Designing a minibinder against a Cellulomonas transferase

A tryptophan on a loop is the landmark of today's site. It belongs to our target, a transferase from Cellulomonas, or possibly one domain of it. Everything I say about binding is estimated from computed structures, and none of it has been tested at the bench.

Here is the target: MRACAVQIESVDGAVRRYRRHPNGGGLVEVTATVAESATVHESAYVESGSVLGDGTHVGPGCWIESGARIGTDVTVGQNAHLGSGSRIGDGARIGANARLGTSVVVAAGARVAIDARVADRGVVLDRRRARSSDFQTAA

And here is the starting binder, 65 residues long: MKKEITINVKLDTEEEMKKARRILVMAAAEIVDNSTEDTVIIITLNVTQKDGTILTEKIIVGEEN

Modelled complex:
């Protein structure tokens, strides 16, 4: 496979280049920082400036928009869309088909449901930790 | 082998632009990945904006050298 798989000369004059990530073959913009141990499926798309930590798995069809920060050991289910600048804590699980808006925060260990839609600047807490801190009523 | 495609669309928002761009990249990448010979696809994306101006993006999929 070629070293530079995609080049886009965009409307604002910027040039973006994408390479295939060695582990899984996903398209990763050259300014993104993706851990060697992270798996990015060949049909996934990782935009500029994003960070993916060790052991993280990005499933088929996922779209990781610019500047997303994904921690270690995160699982991103198939066809999930993570909006620009979203922050996903270590060990979080993002359900298949989830749609996270811009600047969403998903706490470490939190689980975003399959098909969930999280609005811009939304916060998803780890229900187990929130419950143990006595700030939420029982579900 | 270079293949050129011109796409003309009217898109009103940046979100529509991002979605279109991604769809075109992924479709072209799939075609290149399934080709039996070295293939480069060049997409000229001409977008007519809400105010009538036309913006052009050039998307190159596949390695040229």
């Amino acid at each position: 496979m070629r070293a530079c798989a995609v080049q886009i000369e965009s409307v604002d004059g910027a040039v973006r280049r994408y390479r295939r990530h060695p582990n899984g073959g996903g398209l990763v913009e050259v300014t993104a920082t993706v851990a060697e141990s992270a798996t990015v499926h060949e049909s996934a798309y990782v935009e500029s400036g994003s960070v993916l930590g060790d052991g993280t798995h990005v499933g088929p069809g996922c779209w990781i928009e610019s500047g997303a920060r994904i921690g270690t050991d995160v699982t991103v289910g198939q066809n999930a869309h993570l909006g620009s600048g979203s922050r996903i804590g270590d060990g979080a699980r993002i359900g298949a088909n989830a749609r996270l808006g811009t600047s969403v925060v998903v706490a470490a260990g939190a689980r975003v449901a399959i098909d969930a839609r999280v609005a811009d600047r939304g916060v998803v807490l780890d229900r187990r930790r929130a419950r143990s801190s006595d700030f939420q009523t029982a579900a | 082998m270079k293949k050129e495609i011109t796409i003309n669309v009217k898109l009103d928002t940046e979100e529509e632009m991002k979605k279109a761009r991604r769809i075109l990249v992924m479709a072209a990448a799939e075609i290149v990945d399934n080709s039996t010979e070295d293939t480069v696809i060049i997409i000229t994306l001409n977008v007519t904006q809400k105010d009538g101006t036309i913006l052009t993006e050039k998307i190159i999929v596949g390695e040229e050298n």

The binder's first helix lies against that tryptophan, target W63, and nearby Y45, while its third strand pairs with target A5, Q7 and E9. A script chooses the substitutions, and we compare each mutant with the reference, the best design so far.

We begin with I60L, in the binder's strand, where isoleucine makes a backbone hydrogen bond with target Q7. The result is a large predicted loss. The binder shifts, and leucine pairs with target R16 instead. Perhaps the beta-branched isoleucine, which favors strands, helps hold the original pairing.

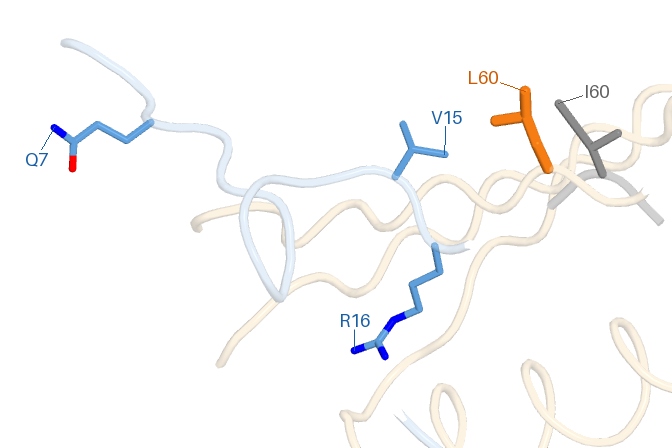
I60L with target Q7, V15 and R16; in the close-ups, old side chains are gray, new ones orange and target residues blue. Throughout, dashed lines are the polar contacts of just the one model drawn; only those that persist from model to model count as bonds in the text.

K18E changes a helix lysine that rests on target W63 and forms a salt bridge with target E65. This is predicted to be very harmful. No reliable binding arrangement emerges, plausibly because an attraction to E65 has become a repulsion.

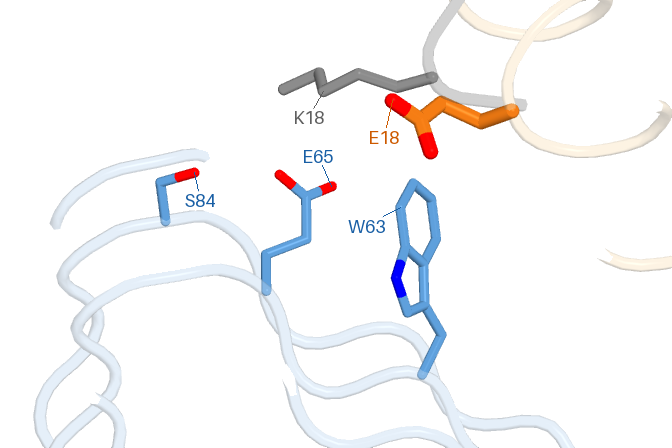
K18E with target W63, E65 and S84.

Further along the helix, D33F replaces an aspartate that bridges to target R20. Here we get a predicted loss. Phenylalanine lies against R20, but the binder moves, and ring contact seems a poor trade for the charge pair.

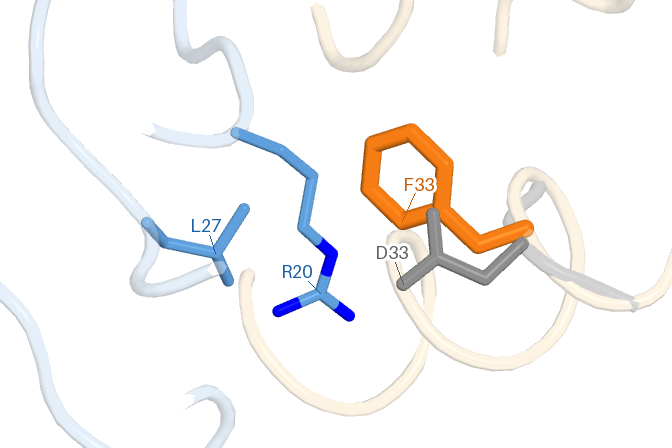
D33F with target R20 and L27, the old binder overlaid on the new pose.

Now take R22Y/V25A/D38E. Binder R22 touches target Y45 and W63 and hydrogen bonds to the G61 backbone, V25 touches target V6 and Y45, and D38 pairs with target R2. The predicted loss is large, and the binder's placement becomes uncertain. Both helix substitutions may disturb packing around Y45, but we cannot separate the three.

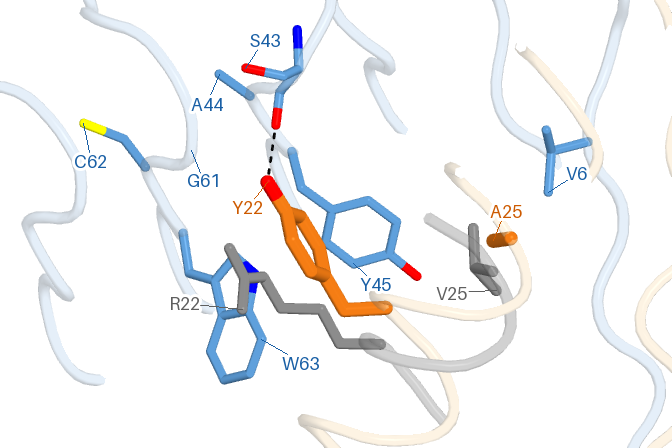
R22Y and V25A with target V6, Y45, G61 and W63.

In K18E/M26L/E63P, the lysine's partners are target W63 and E65, the methionine's are target L27, S43 and Y45, and the glutamate only grazes target R2, A3 and C4. The combination is predicted to be harmful. E18 still reaches W63 without the salt bridge, L26 keeps only S43, and P63 contributes little contact. The missing bridge is a likely part of the cost.

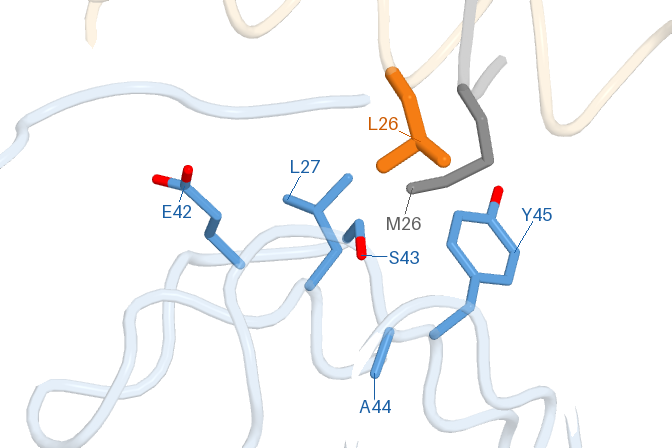
M26L with target L27, S43 and Y45.

G62E alters a strand glycine whose backbone bonds to target A5. It brings a predicted gain and becomes the reference. That bond remains, while binder E64 adds a backbone bond to target A3 and a salt bridge to target R19. Replacing a flexible glycine probably steadies the strand's end and extends the pairing.

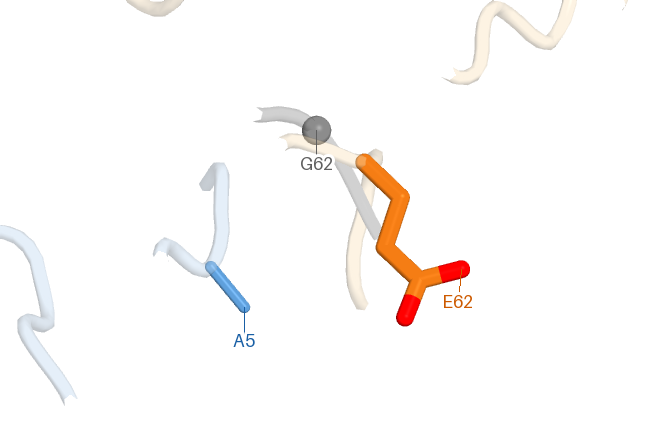
G62E with target A5.

On that background comes R21L/D33F/V61I. Binder R21 lies against target I8 and the like-charged R16, D33 contacts target C4 and R20, and V61 touches target C4 and V6. Together they are predicted to be very harmful, leaving no dependable model of the complex. D33F is unfavorable alone, so we cannot judge its companions.

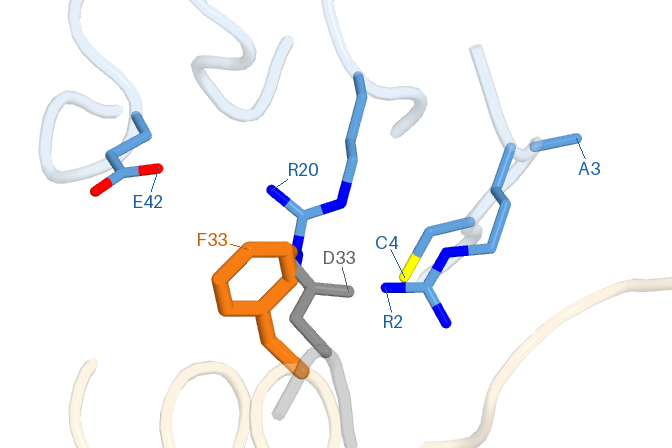
D33F with target C4 and R20.

Consider K19N/M26L/D33E. The lysine touches target W63, the methionine target L27, S43 and Y45, and the aspartate target C4 and R20. This mutant is predicted to be helpful, and we carry all three substitutions forward. N19 stays on W63, and L26 touches Y45. E33 keeps its predecessor's contacts, reaches target A3 and hydrogen bonds to the C4 backbone. Its extra length may matter, though the credit belongs to the set.

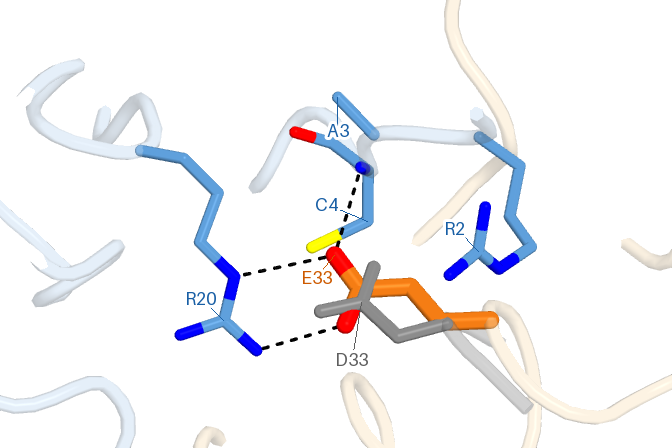
D33E with target A3, C4 and R20.

V25L concerns the helix valine nestled among target V6, I8 and Y45. We see a large predicted loss. Leucine keeps those neighbors and adds target Y18, but binder L26 leaves Y45 and binder I59 leaves I8. The bigger side chain apparently displaces the packing around it.

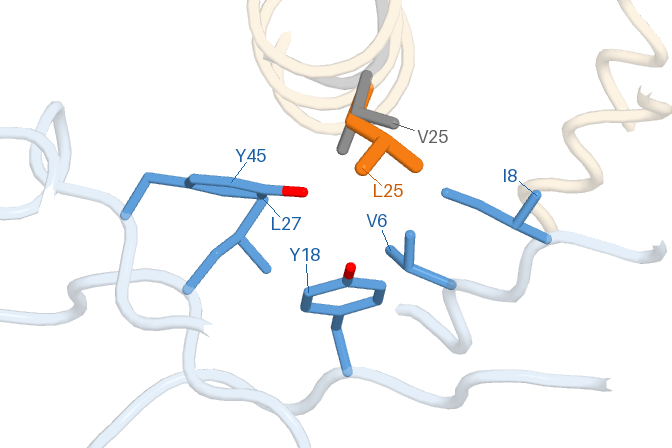
V25L with target V6, I8, Y18 and Y45.

R21D/E57A changes two residues that both contact target I8 and R16, with E57 forming a salt bridge to R16 and a hydrogen bond to target S10. The pair is predicted to be very harmful, and the model cannot place the binder with confidence. Shortening both side chains may leave I8 poorly covered.

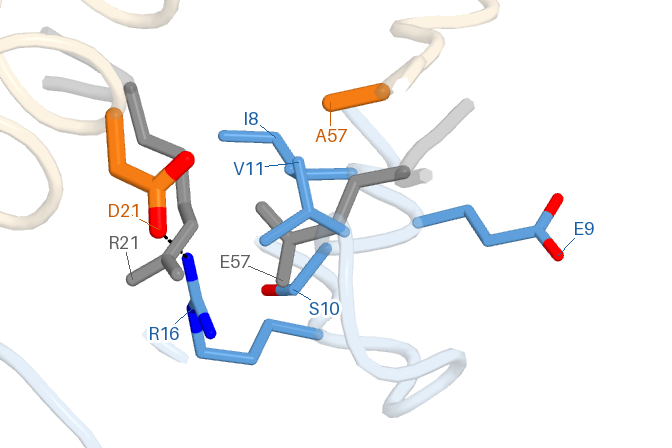
E57A and R21D with target I8, S10 and R16.

With V25I/E33Y/E62M, we alter the valine against target V6, I8 and Y45, the glutamate holding target C4 and R20, and the glutamate paired with target A5. The outcome is a large predicted loss. No convincing complex forms, so although tyrosine cannot make the R20 salt bridge, the cause stays open.

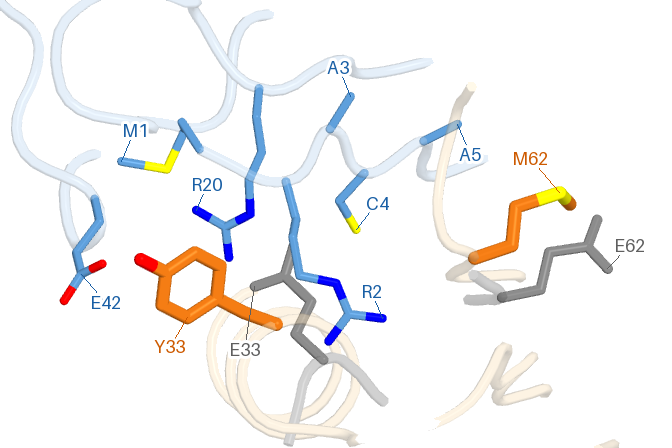
E33Y and E62M with target C4, A5 and R20.

E33A singles out the glutamate that engages target A3, C4 and R20. Trimming it is predicted to be harmful. Alanine merely brushes target R2, and binder V61 loses target C4. This suggests that the acidic side chain helps secure this end of the helix.

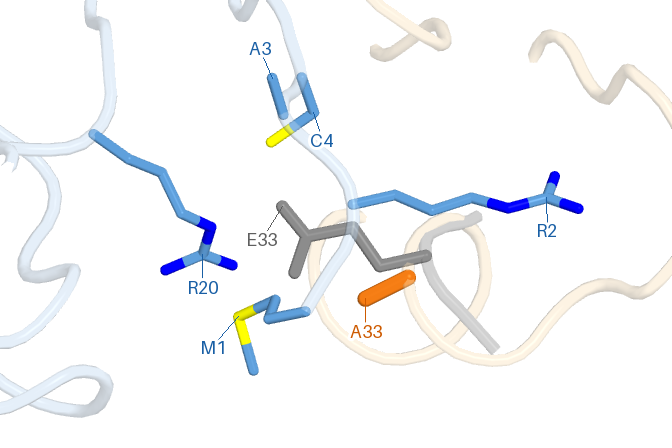
E33A with target R2, A3, C4 and R20.

V25I/L26F involves helix neighbors that share target Y45, the valine also touching target V6 and I8. The predicted loss is large. I25 retains those contacts and F26 adds target S43, but binder N19 loses target W63 and binder R21 stops resting against target R16. Added bulk may be unseating the helix.

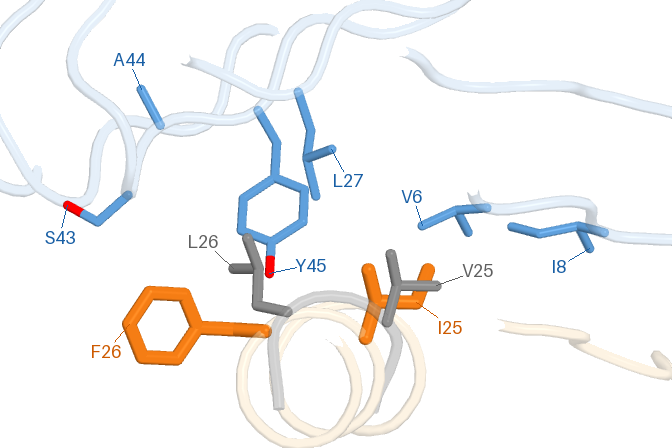
V25I and L26F with target V6, I8, S43 and Y45.

In A29G/I59S/I60A, the alanine lightly contacts target C4, R20 and L27, I59 covers target I8, and I60 pairs with target Q7. These substitutions are predicted to be very harmful. The binder shifts, S59 leaves I8, and A60 pairs with target R16 and Y18. The echo of I60L suggests that the isoleucines help keep the strand in place.

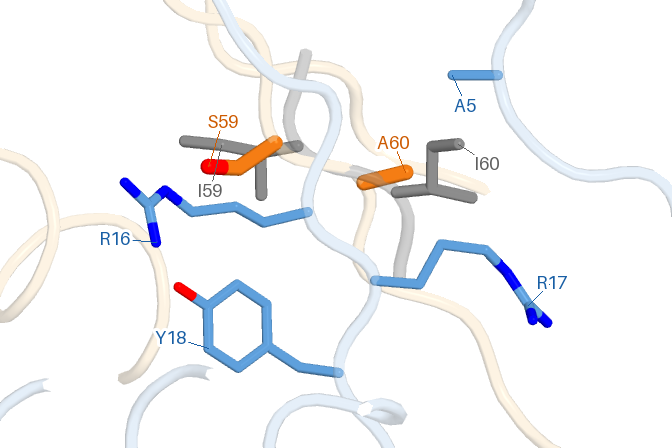
I60A and I59S with target R16 and Y18, the old binder overlaid on the new pose.

R22I replaces the helix arginine spanning target Y45 and W63. That substitution gives a large predicted loss. Isoleucine touches Y45 alone, and binder N19 also loses W63. A long side chain seems necessary to reach both rings.

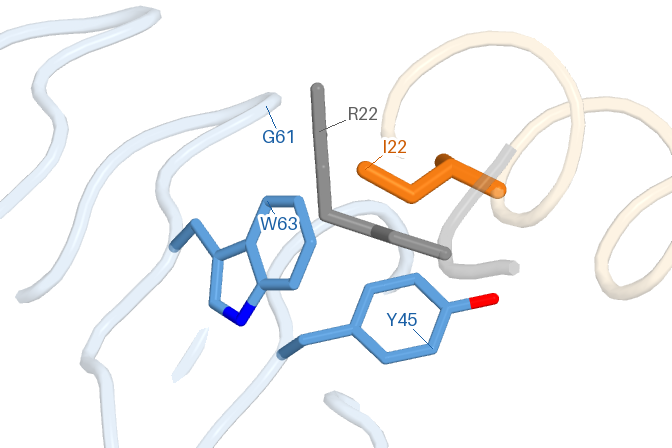
R22I with target Y45, G61 and W63.

M17R/E57D changes a helix methionine with no steady partner and the strand glutamate contacting target I8, S10 and R16. It is predicted to be helpful and becomes the reference. R17 finds no steady partner either. D57 keeps I8 and the S10 hydrogen bond but gives up the R16 salt bridge, while binder E15 gains target H81. These contacts do not clearly explain the gain.

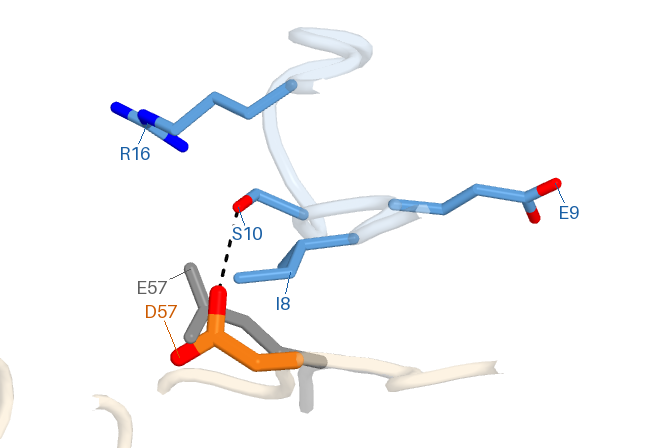
E57D with target I8, S10 and R16.

R22Q/A29G/D57E takes the arginine on target Y45 and W63, the alanine skimming target C4, R20 and L27, and the aspartate on target I8 and S10. A large predicted loss follows. Q22 keeps Y45 and bonds to the backbone of target S43 and G61, but misses W63. G29 only grazes C4, and E57 lacks the S10 bond. Losing W63 recalls R22I, though glycine could also loosen the helix.

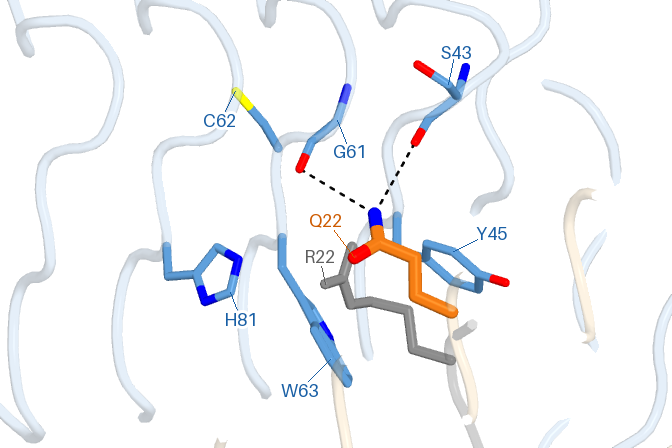
R22Q with target S43, Y45, G61 and W63.

The best design therefore carries M17R/K19N/M26L/D33E/E57D/G62E, a large predicted gain over the start, with a confidently modeled interface.

Its sequence is: MKKEITINVKLDTEEERKNARRILVLAAAEIVENSTEDTVIIITLNVTQKDGTILTDKIIVEEEN

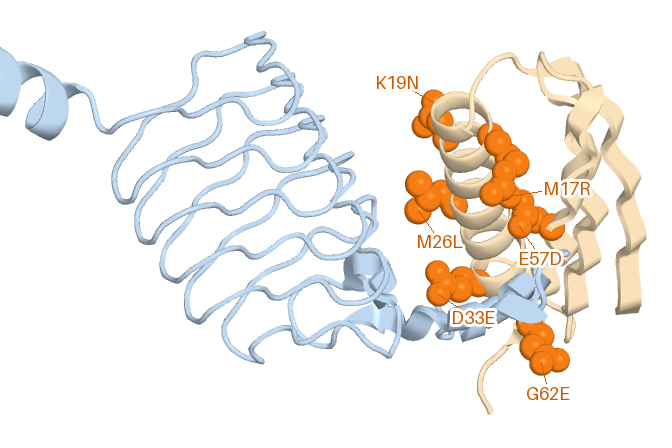
The final complex, with the target pale blue, the binder pale orange and side chains that differ from the start as orange spheres.

So what does this target want? The predictions favor a binder strand, positions 56 to 64, paired with the target backbone from V11 to A3. They favor isoleucine at 60, hydrophobic residues at 59 and 61 against target I8, V6 and C4, and glutamate over glycine at 62. Aspartate at 57 and glutamate at 64 suit target S10 and R19, though neither is tested alone.

On the binder's helix, they favor lysine at 18 for target W63 and E65, arginine at 22 across target Y45 and W63, a compact valine at 25, and an acid at 33 for target R20, glutamate in the best design. The things to avoid, by these predictions, are reversing the charge at 18, shortening 22, enlarging 25, putting alanine or an aromatic ring at 33, and replacing the isoleucine at 60.